Mutating a minibinder against chloramphenicol acetyltransferase 3

Our target is bacterial chloramphenicol acetyltransferase 3: MPAYHVIDREIWHRREHFEFYRTFANPSFNLCVPLEAQRLYECAKDRQASFFQLALYALLRAANAVPELKQRMLGDEIIEYDEIAVMTPVMTAREGFRQVWCDNAGDFAAFSRAATPNIEAAKTTDPAPLIVNGEHFFCASCLPWLHFSAITHAEYYVGAAVPALTWGKLKNGVIPVAGKFNHAFVDGLHASRFFAAIEAGFADPDALWRPLP

Our starting binder is: GKIKTEEEALEAIKEILKEALKENEDGFVILLNVNSPQEVGVDPDSGIEFDEEFAEALKEFLEEALSDEVDSVQVELINGGLVIRLVLRRKK

In silico complex, binder last:
């Protein structure tokens, strides 16, 4: 079982916001932010690292830095996971997609060492059903064919607390990064902190190889 | 892939979920992602596809079959695959 703590609703400062947005049929919202990624791209080339995996890890590190992105309903309780993983679709040989679970890691080298075999296997291995106990993940997809200006995301179910991210084609040093968030847990401030953390990782990609404390 | 009927496909998915529930007795939410009928052993020549009608039948089937273990079943059809979400019944 992934580690988590219970949020005490009686003293939780967002209790009234949470209860308000749960009255909505769908409390999700989407943001799309163009982010400078030239340094990230150059770093990937210089280090002979996957640009896809480096971007994915930057998103993962940023998501783990924002408590609200790790908050979920668990039965009647509100919890916050200590860490969340990222699930990313990988294209198979017949233009299908297979979801790949990538655990959080202390630095990019550890992340890539663990993720690469699973990503490569997903491209060629007969697929098997994926079972997850809990919602300690977010979804992140690369849309490499399109430098989009906006996108909305599918959800596992209406009102899912699991965030969904997409990043697009690099053009003139910029990639669009879009996210879907559940407003019951995430306000514009929290989403802004998340995009700022992504931007910081993209701007100083060498930091992604440095271990977190 | 020896499964050739919808009833067998429903049973195969139920058995996967029963094993998941047994392995995760203290869990609260189980997610199962099945990208294609072949992932659960459906014969490609059977003509079985995951469509809205199948998803509704699966939801009703699992609600009955797993009523002692789960509080709710959600079944979503996404790109020809299924995402099944079980909220487990909490033990007191």
């Amino acid at each position: 079982m992934p580690a988590y703590h219970v949020i005490d609703r009686e003293i939780w400062h967002r209790r009234e916001h949470f209860e308000f947005y749960r009255t909505f049929a769908n409390p999700s919202f989407n943001l799309c932010v163009p982010l400078e990624a030239q340094r990230l791209y150059e770093c990937a080339k210089d280090r002979q690292a996957s640009f896809f995996q480096l971007a994915l890890y930057a998103l993962l590190r940023a998501a783990n830095a924002v408590p609200e992105l790790k908050q979920r309903m668990l039965g009647d309780e509100i919890i916050e996971y200590d860490e969340i993983a990222v699930m990313t679709p990988v294209m198979t040989a017949r233009e299908g997609f297979r979801q790949v679970w990538c655990d959080n890691a202390g630095d990019f080298a550890a992340f890539s060492r663990a993720a690469t075999p699973n990503i490569e296997a997903a491209k060629t291995t007969d697929p098997a059903p994926l079972i997850v106990n809990g919602e300690h993940f977010f979804c992140a997809s690369c849309l490499p064919w399109l430098h989009f200006s906006a996108i909305t995301h599918a959800e596992y179910y209406v009102g899912a607390a699991v965030p969904a991210l997409t990043w697009g084609k690099l053009k003139n040093g910029v990639i669009p990064v879009a996210g879907k968030f559940n407003h019951a847990f995430v306000d514009g401030l929290h989403a802004s902190r998340f995009f700022a953390a992504i931007e910081a990782g993209f701007a100083d990609p060498d930091a992604l190889w440095r271990p977190l404390p | 892939g020896k499964i050739k009927t919808e009833e067998e496909a429903l049973e195969a998915i139920k058995e996967i979920l029963k094993e998941a529930l047994k392995e995760n007795e203290d869990g609260f939410v189980i997610l199962l992602n099945v990208n294609s009928p072949q992932e659960v052993g459906v014969d490609p020549d059977s003509g079985i596809e995951f469509d809205e009608e199948f998803a509704e039948a699966l939801k009703e089937f699992l609600e009955e079959a797993l009523s002692d273990e789960v509080d709710s079943v959600q079944v979503e059809l996404i790109n020809g695959g299924l995402v099944i979400r079980l909220v487990l019944r909490r033990k007191k």

Nothing here is measured: every structure and every change in binding is a computer prediction.

We begin by mutating binder aspartate 26 to valine, in a loop that grazes the target's Met1. Predicted binding is reduced. No reliable bound structure emerges, so contacts cannot tell us why, and the starting design remains the current lead.

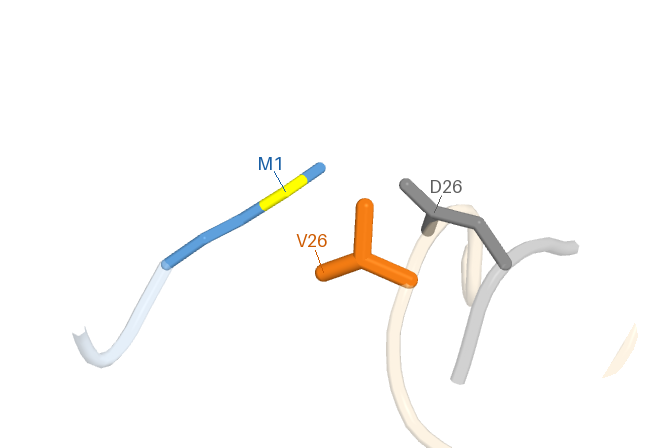
Aspartate 26 to valine, with the old side chain gray, the new one orange and the target, here Met1, blue. In every panel, a dashed line is a polar contact in that particular model; the text counts only contacts that most of the models share.

Next door, we change glycine 27 to tyrosine. The glycine lightly brushes target Met1 and Asn133. This is predicted to diminish binding, and the binder's placement becomes uncertain. Perhaps the loop needs glycine's flexibility or small size.

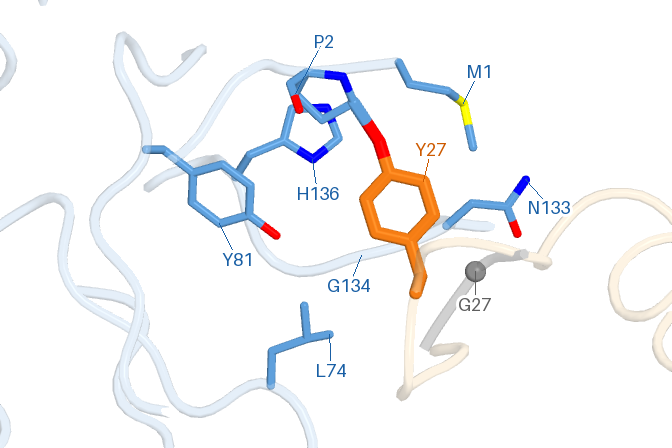
Glycine 27 to tyrosine, with target residues including Met1, Leu74 and Asn133.

On the binder's first strand, take valine 29 to isoleucine. The valine makes a backbone hydrogen bond with target Gly134 and rests against Glu135. Predicted binding is essentially unchanged. Isoleucine keeps both contacts, so its extra carbon seems to add little, and we stay with valine.

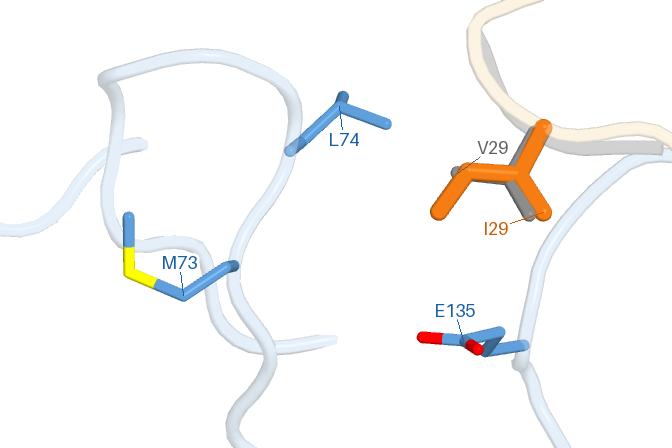
Valine 29 to isoleucine, with target Met73, Leu74 and Glu135.

On the second strand, a candidate changes glutamine 74 to arginine, where the glutamine lies against target Tyr157. Predicted binding is sharply reduced, with no dependable pose. A longer, positive side chain may sit poorly near the binder's Arg85, which touches the same tyrosine.

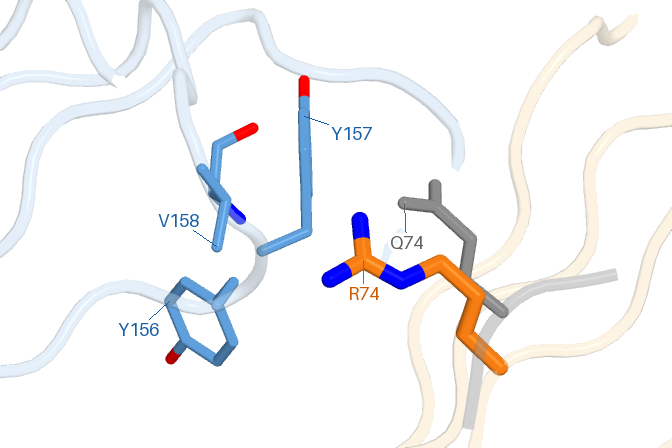
Glutamine 74 to arginine, with target Tyr156, Tyr157 and Val158.

Now two mutations together: isoleucine 16 to valine and isoleucine 30 to threonine. Ile16, in the first helix, skims target Pro129 and Ile131, while Ile30, in the first strand, leans on target Asn133. The pair is predicted to diminish binding, and no clear complex forms in the model. Both remove hydrophobic bulk, but we cannot say which matters.

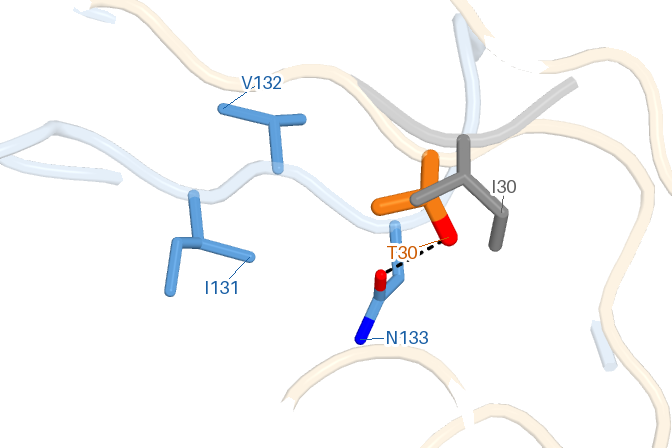
Isoleucine 30 to threonine, with target Ile131, Val132 and Asn133.

What about asparagine 24 to tyrosine? This loop residue touches target Asn133 and hydrogen-bonds to it. Predicted binding is reduced. The binder cannot be placed reliably, though a bulky ring is plausibly a poor substitute for a small amide.

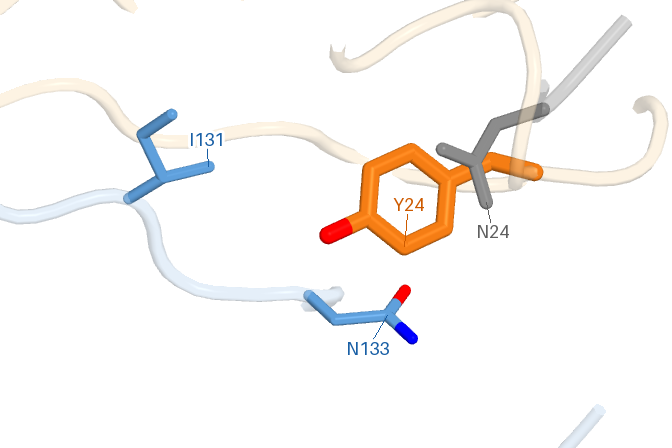
Asparagine 24 to tyrosine, with target Ile131 and Asn133.

Back on the first strand, we mutate leucine 31 to valine. The leucine pairs its backbone with target Val132 and sets its side chain against Phe137. The change is predicted to diminish binding greatly. Without a trustworthy structure, we can only suspect that valine is too short to reach the ring.

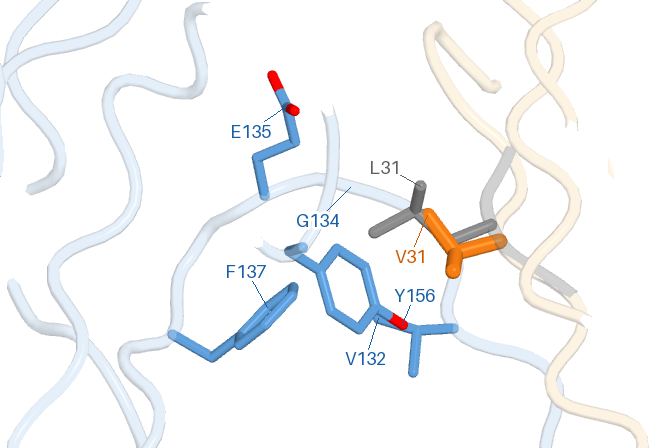
Leucine 31 to valine, with target residues including Val132 and Phe137.

Another candidate combines phenylalanine 28 to isoleucine with leucine 31 to phenylalanine. Phe28 sits in a loop against target Leu74, and Leu31 again meets target Val132 and Phe137. Predicted binding is much reduced, and the pose is unresolved. Either change of shape could disturb the fit. Our current lead is still the starting design.

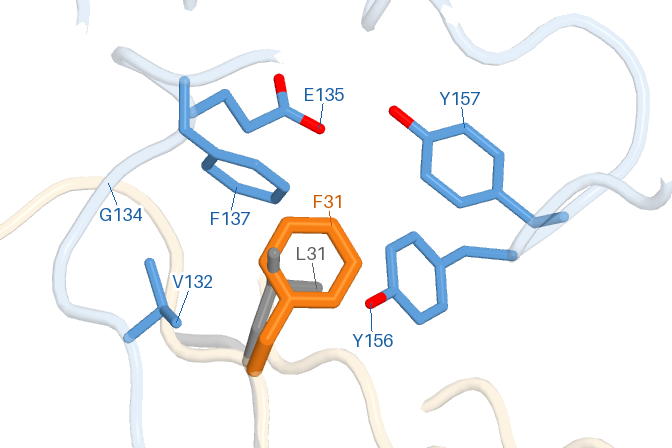
Leucine 31 to phenylalanine in the double mutant, with target residues including Val132, Phe137 and Tyr156.

Further along that strand comes asparagine 33 to leucine. The asparagine's contact is a hydrogen bond between its backbone and that of target Leu130. This mutation is predicted to boost binding, and the candidate becomes the current lead. Leucine keeps the bond and nestles against target Leu130 and Tyr156. Binder Ile78 also reaches that tyrosine, although binder Leu32 leaves target Ile131. The likely gain comes from covering a hydrophobic patch that the amide leaves unused.

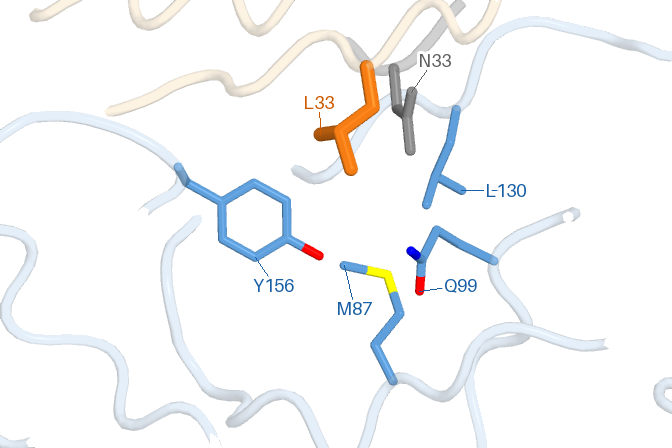
Asparagine 33 to leucine, with target Met87, Gln99, Leu130 and Tyr156.

From there we try leucine 33 to histidine, replacing the side chain that lies on target Leu130 and Tyr156. Predicted binding is strongly reduced. Histidine retains the backbone bond and the Leu130 contact but loses Tyr156, while binder Leu32 regains target Ile131. Like asparagine, it is probably too polar for this patch. Leucine stays.

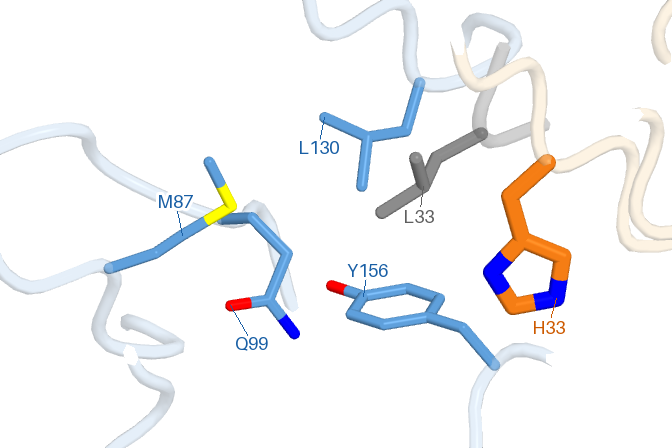
Leucine 33 to histidine, with target Met87, Gln99, Leu130 and Tyr156.

We then pair leucine 32 to phenylalanine with arginine 85 to isoleucine. Leu32 touches target Pro129. Arg85, on the third strand, forms a salt bridge with target Glu135 and both lies against and hydrogen-bonds to Tyr157. Together they are predicted to diminish binding severely, leaving no convincing pose. Losing the arginine's polar contacts is a plausible cause, but the larger residue at 32 may contribute.

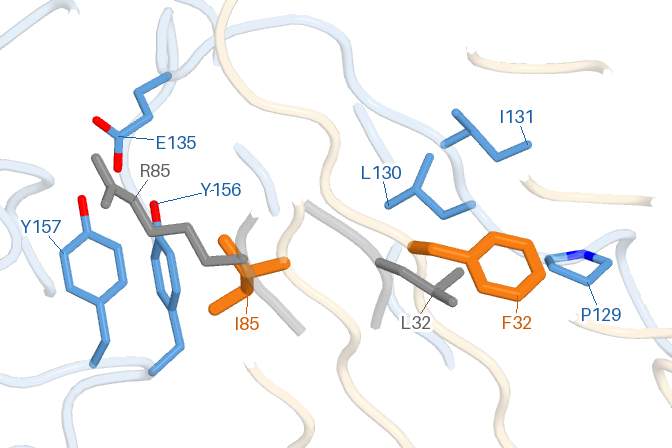
Leucine 32 to phenylalanine and arginine 85 to isoleucine, with target residues including Pro129, Glu135 and Tyr157.

Now consider leucine 31 to phenylalanine alone, at the position facing target Val132 and Phe137. Against the current lead, predicted binding is reduced. Yet the backbone bond survives, and the ring touches target Glu135, Phe137, Tyr156 and Tyr157. Binder Phe28, Val29 and Leu32 gain contacts too, so the contacts do not explain the loss. Since valine also fares poorly here, leucine's size and shape may simply fit best.

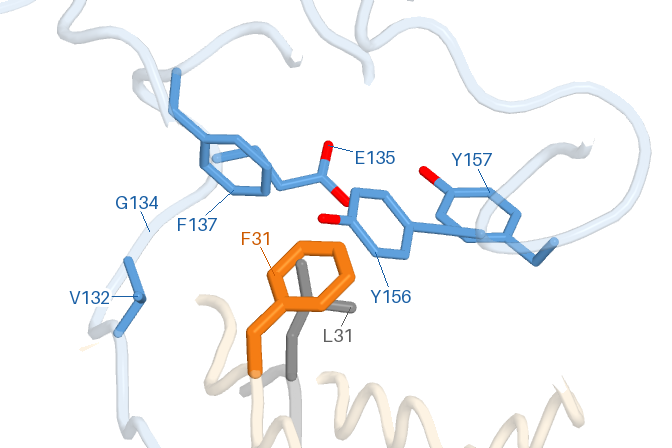
Leucine 31 to phenylalanine, with target residues including Glu135, Phe137, Tyr156 and Tyr157.

Returning to the loop that rests on target Leu74, we mutate phenylalanine 28 to leucine. Predicted binding is improved, and the current lead now carries Leu28 alongside Leu33. The new leucine touches target Tyr4 as well as Leu74. Binder Val29 also meets Leu74, and binder Arg85 adds a hydrogen bond to the backbone of target Met73. A smaller hydrophobic side chain may let this region settle more snugly.

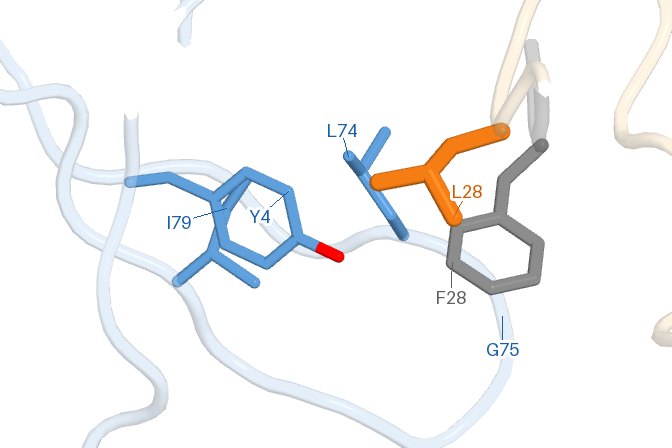
Phenylalanine 28 to leucine, with target Tyr4, Leu74, Gly75 and Ile79.

The next candidate joins leucine 33 to valine with valine 40 to leucine. Leu33 covers target Leu130 and Tyr156, while Val40, in a loop, only just reaches target Pro129. The combination is predicted to boost binding, and both mutations enter the current lead. Val33 keeps the leucine's contacts, and Leu40 has no consistent partner on the target. Binder Leu28 gains target Tyr81, binder Val34 meets target Pro129, and binder Arg90 hydrogen-bonds to target Tyr4. Meanwhile binder Ala20 and Val29 let go of target Ile131 and Leu74, respectively. This suggests a small repositioning, which we cannot credit to either mutation alone.

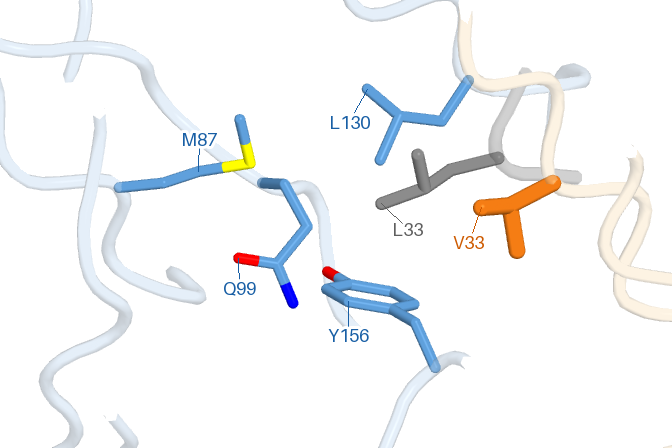
Leucine 33 to valine, with target Met87, Gln99, Leu130 and Tyr156.

Now take arginine 85 to isoleucine by itself. The arginine bridges to target Glu135 and hydrogen-bonds to Tyr157 and the Met73 backbone. Predicted binding is greatly reduced. Isoleucine lies against target Tyr156 and Tyr157 but makes none of those polar bonds. Binder Val33 trades target Tyr156 for Gln99, and the binder's newly gained contacts from Leu28 and Arg90 disappear. Hydrophobic contact apparently cannot replace the arginine's charge and hydrogen bonds, so we keep Arg85.

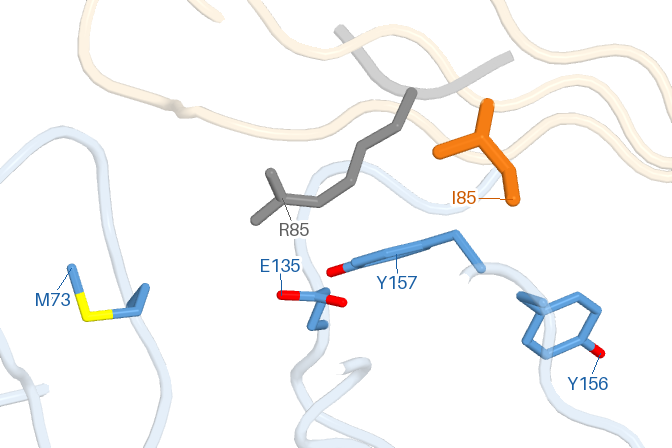
Arginine 85 to isoleucine, with target Met73, Glu135, Tyr156 and Tyr157.

Our best design therefore carries phenylalanine 28 to leucine, asparagine 33 to valine and valine 40 to leucine, and its predicted binding is greatly improved over the start, with a confidently modelled interface. Here is its sequence: GKIKTEEEALEAIKEILKEALKENEDGLVILLVVNSPQELGVDPDSGIEFDEEFAEALKEFLEEALSDEVDSVQVELINGGLVIRLVLRRKK

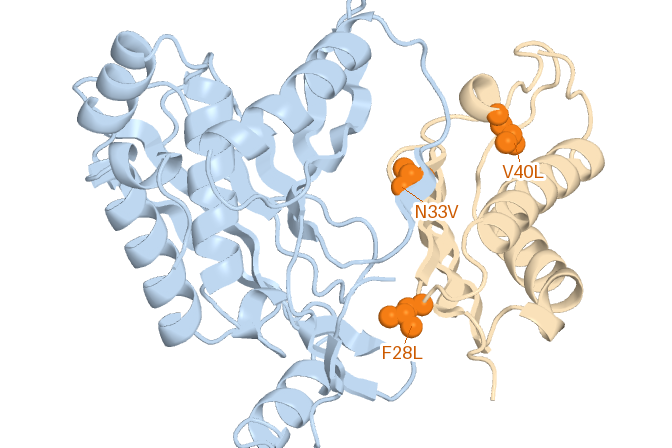
The final complex, with the target pale blue, the binder pale orange and the side chains that differ from the start as orange spheres.

So what does this target want? The predictions favor a binder strand whose backbone, at positions 29, 31 and 33, pairs with target Gly134, Val132 and Leu130. Its side chains are best kept aliphatic: valine or isoleucine at 29, leucine at 31 against target Phe137, and leucine or valine at 33 against target Leu130 and Tyr156, with valine tried only alongside Leu40. They also favor leucine at 28, among target Tyr4, Leu74 and Tyr81, and a polar anchor in which binder Arg85 holds target Glu135 and Tyr157, with binder Gln74 beside that tyrosine.

The predictions argue against polar residues at 33, a shorter or aromatic residue at 31, arginine at 74 and a hydrophobic replacement for Arg85. In the binder's loop, they favor keeping Asn24, Asp26 and Gly27 over the bulkier or greasier residues tried there.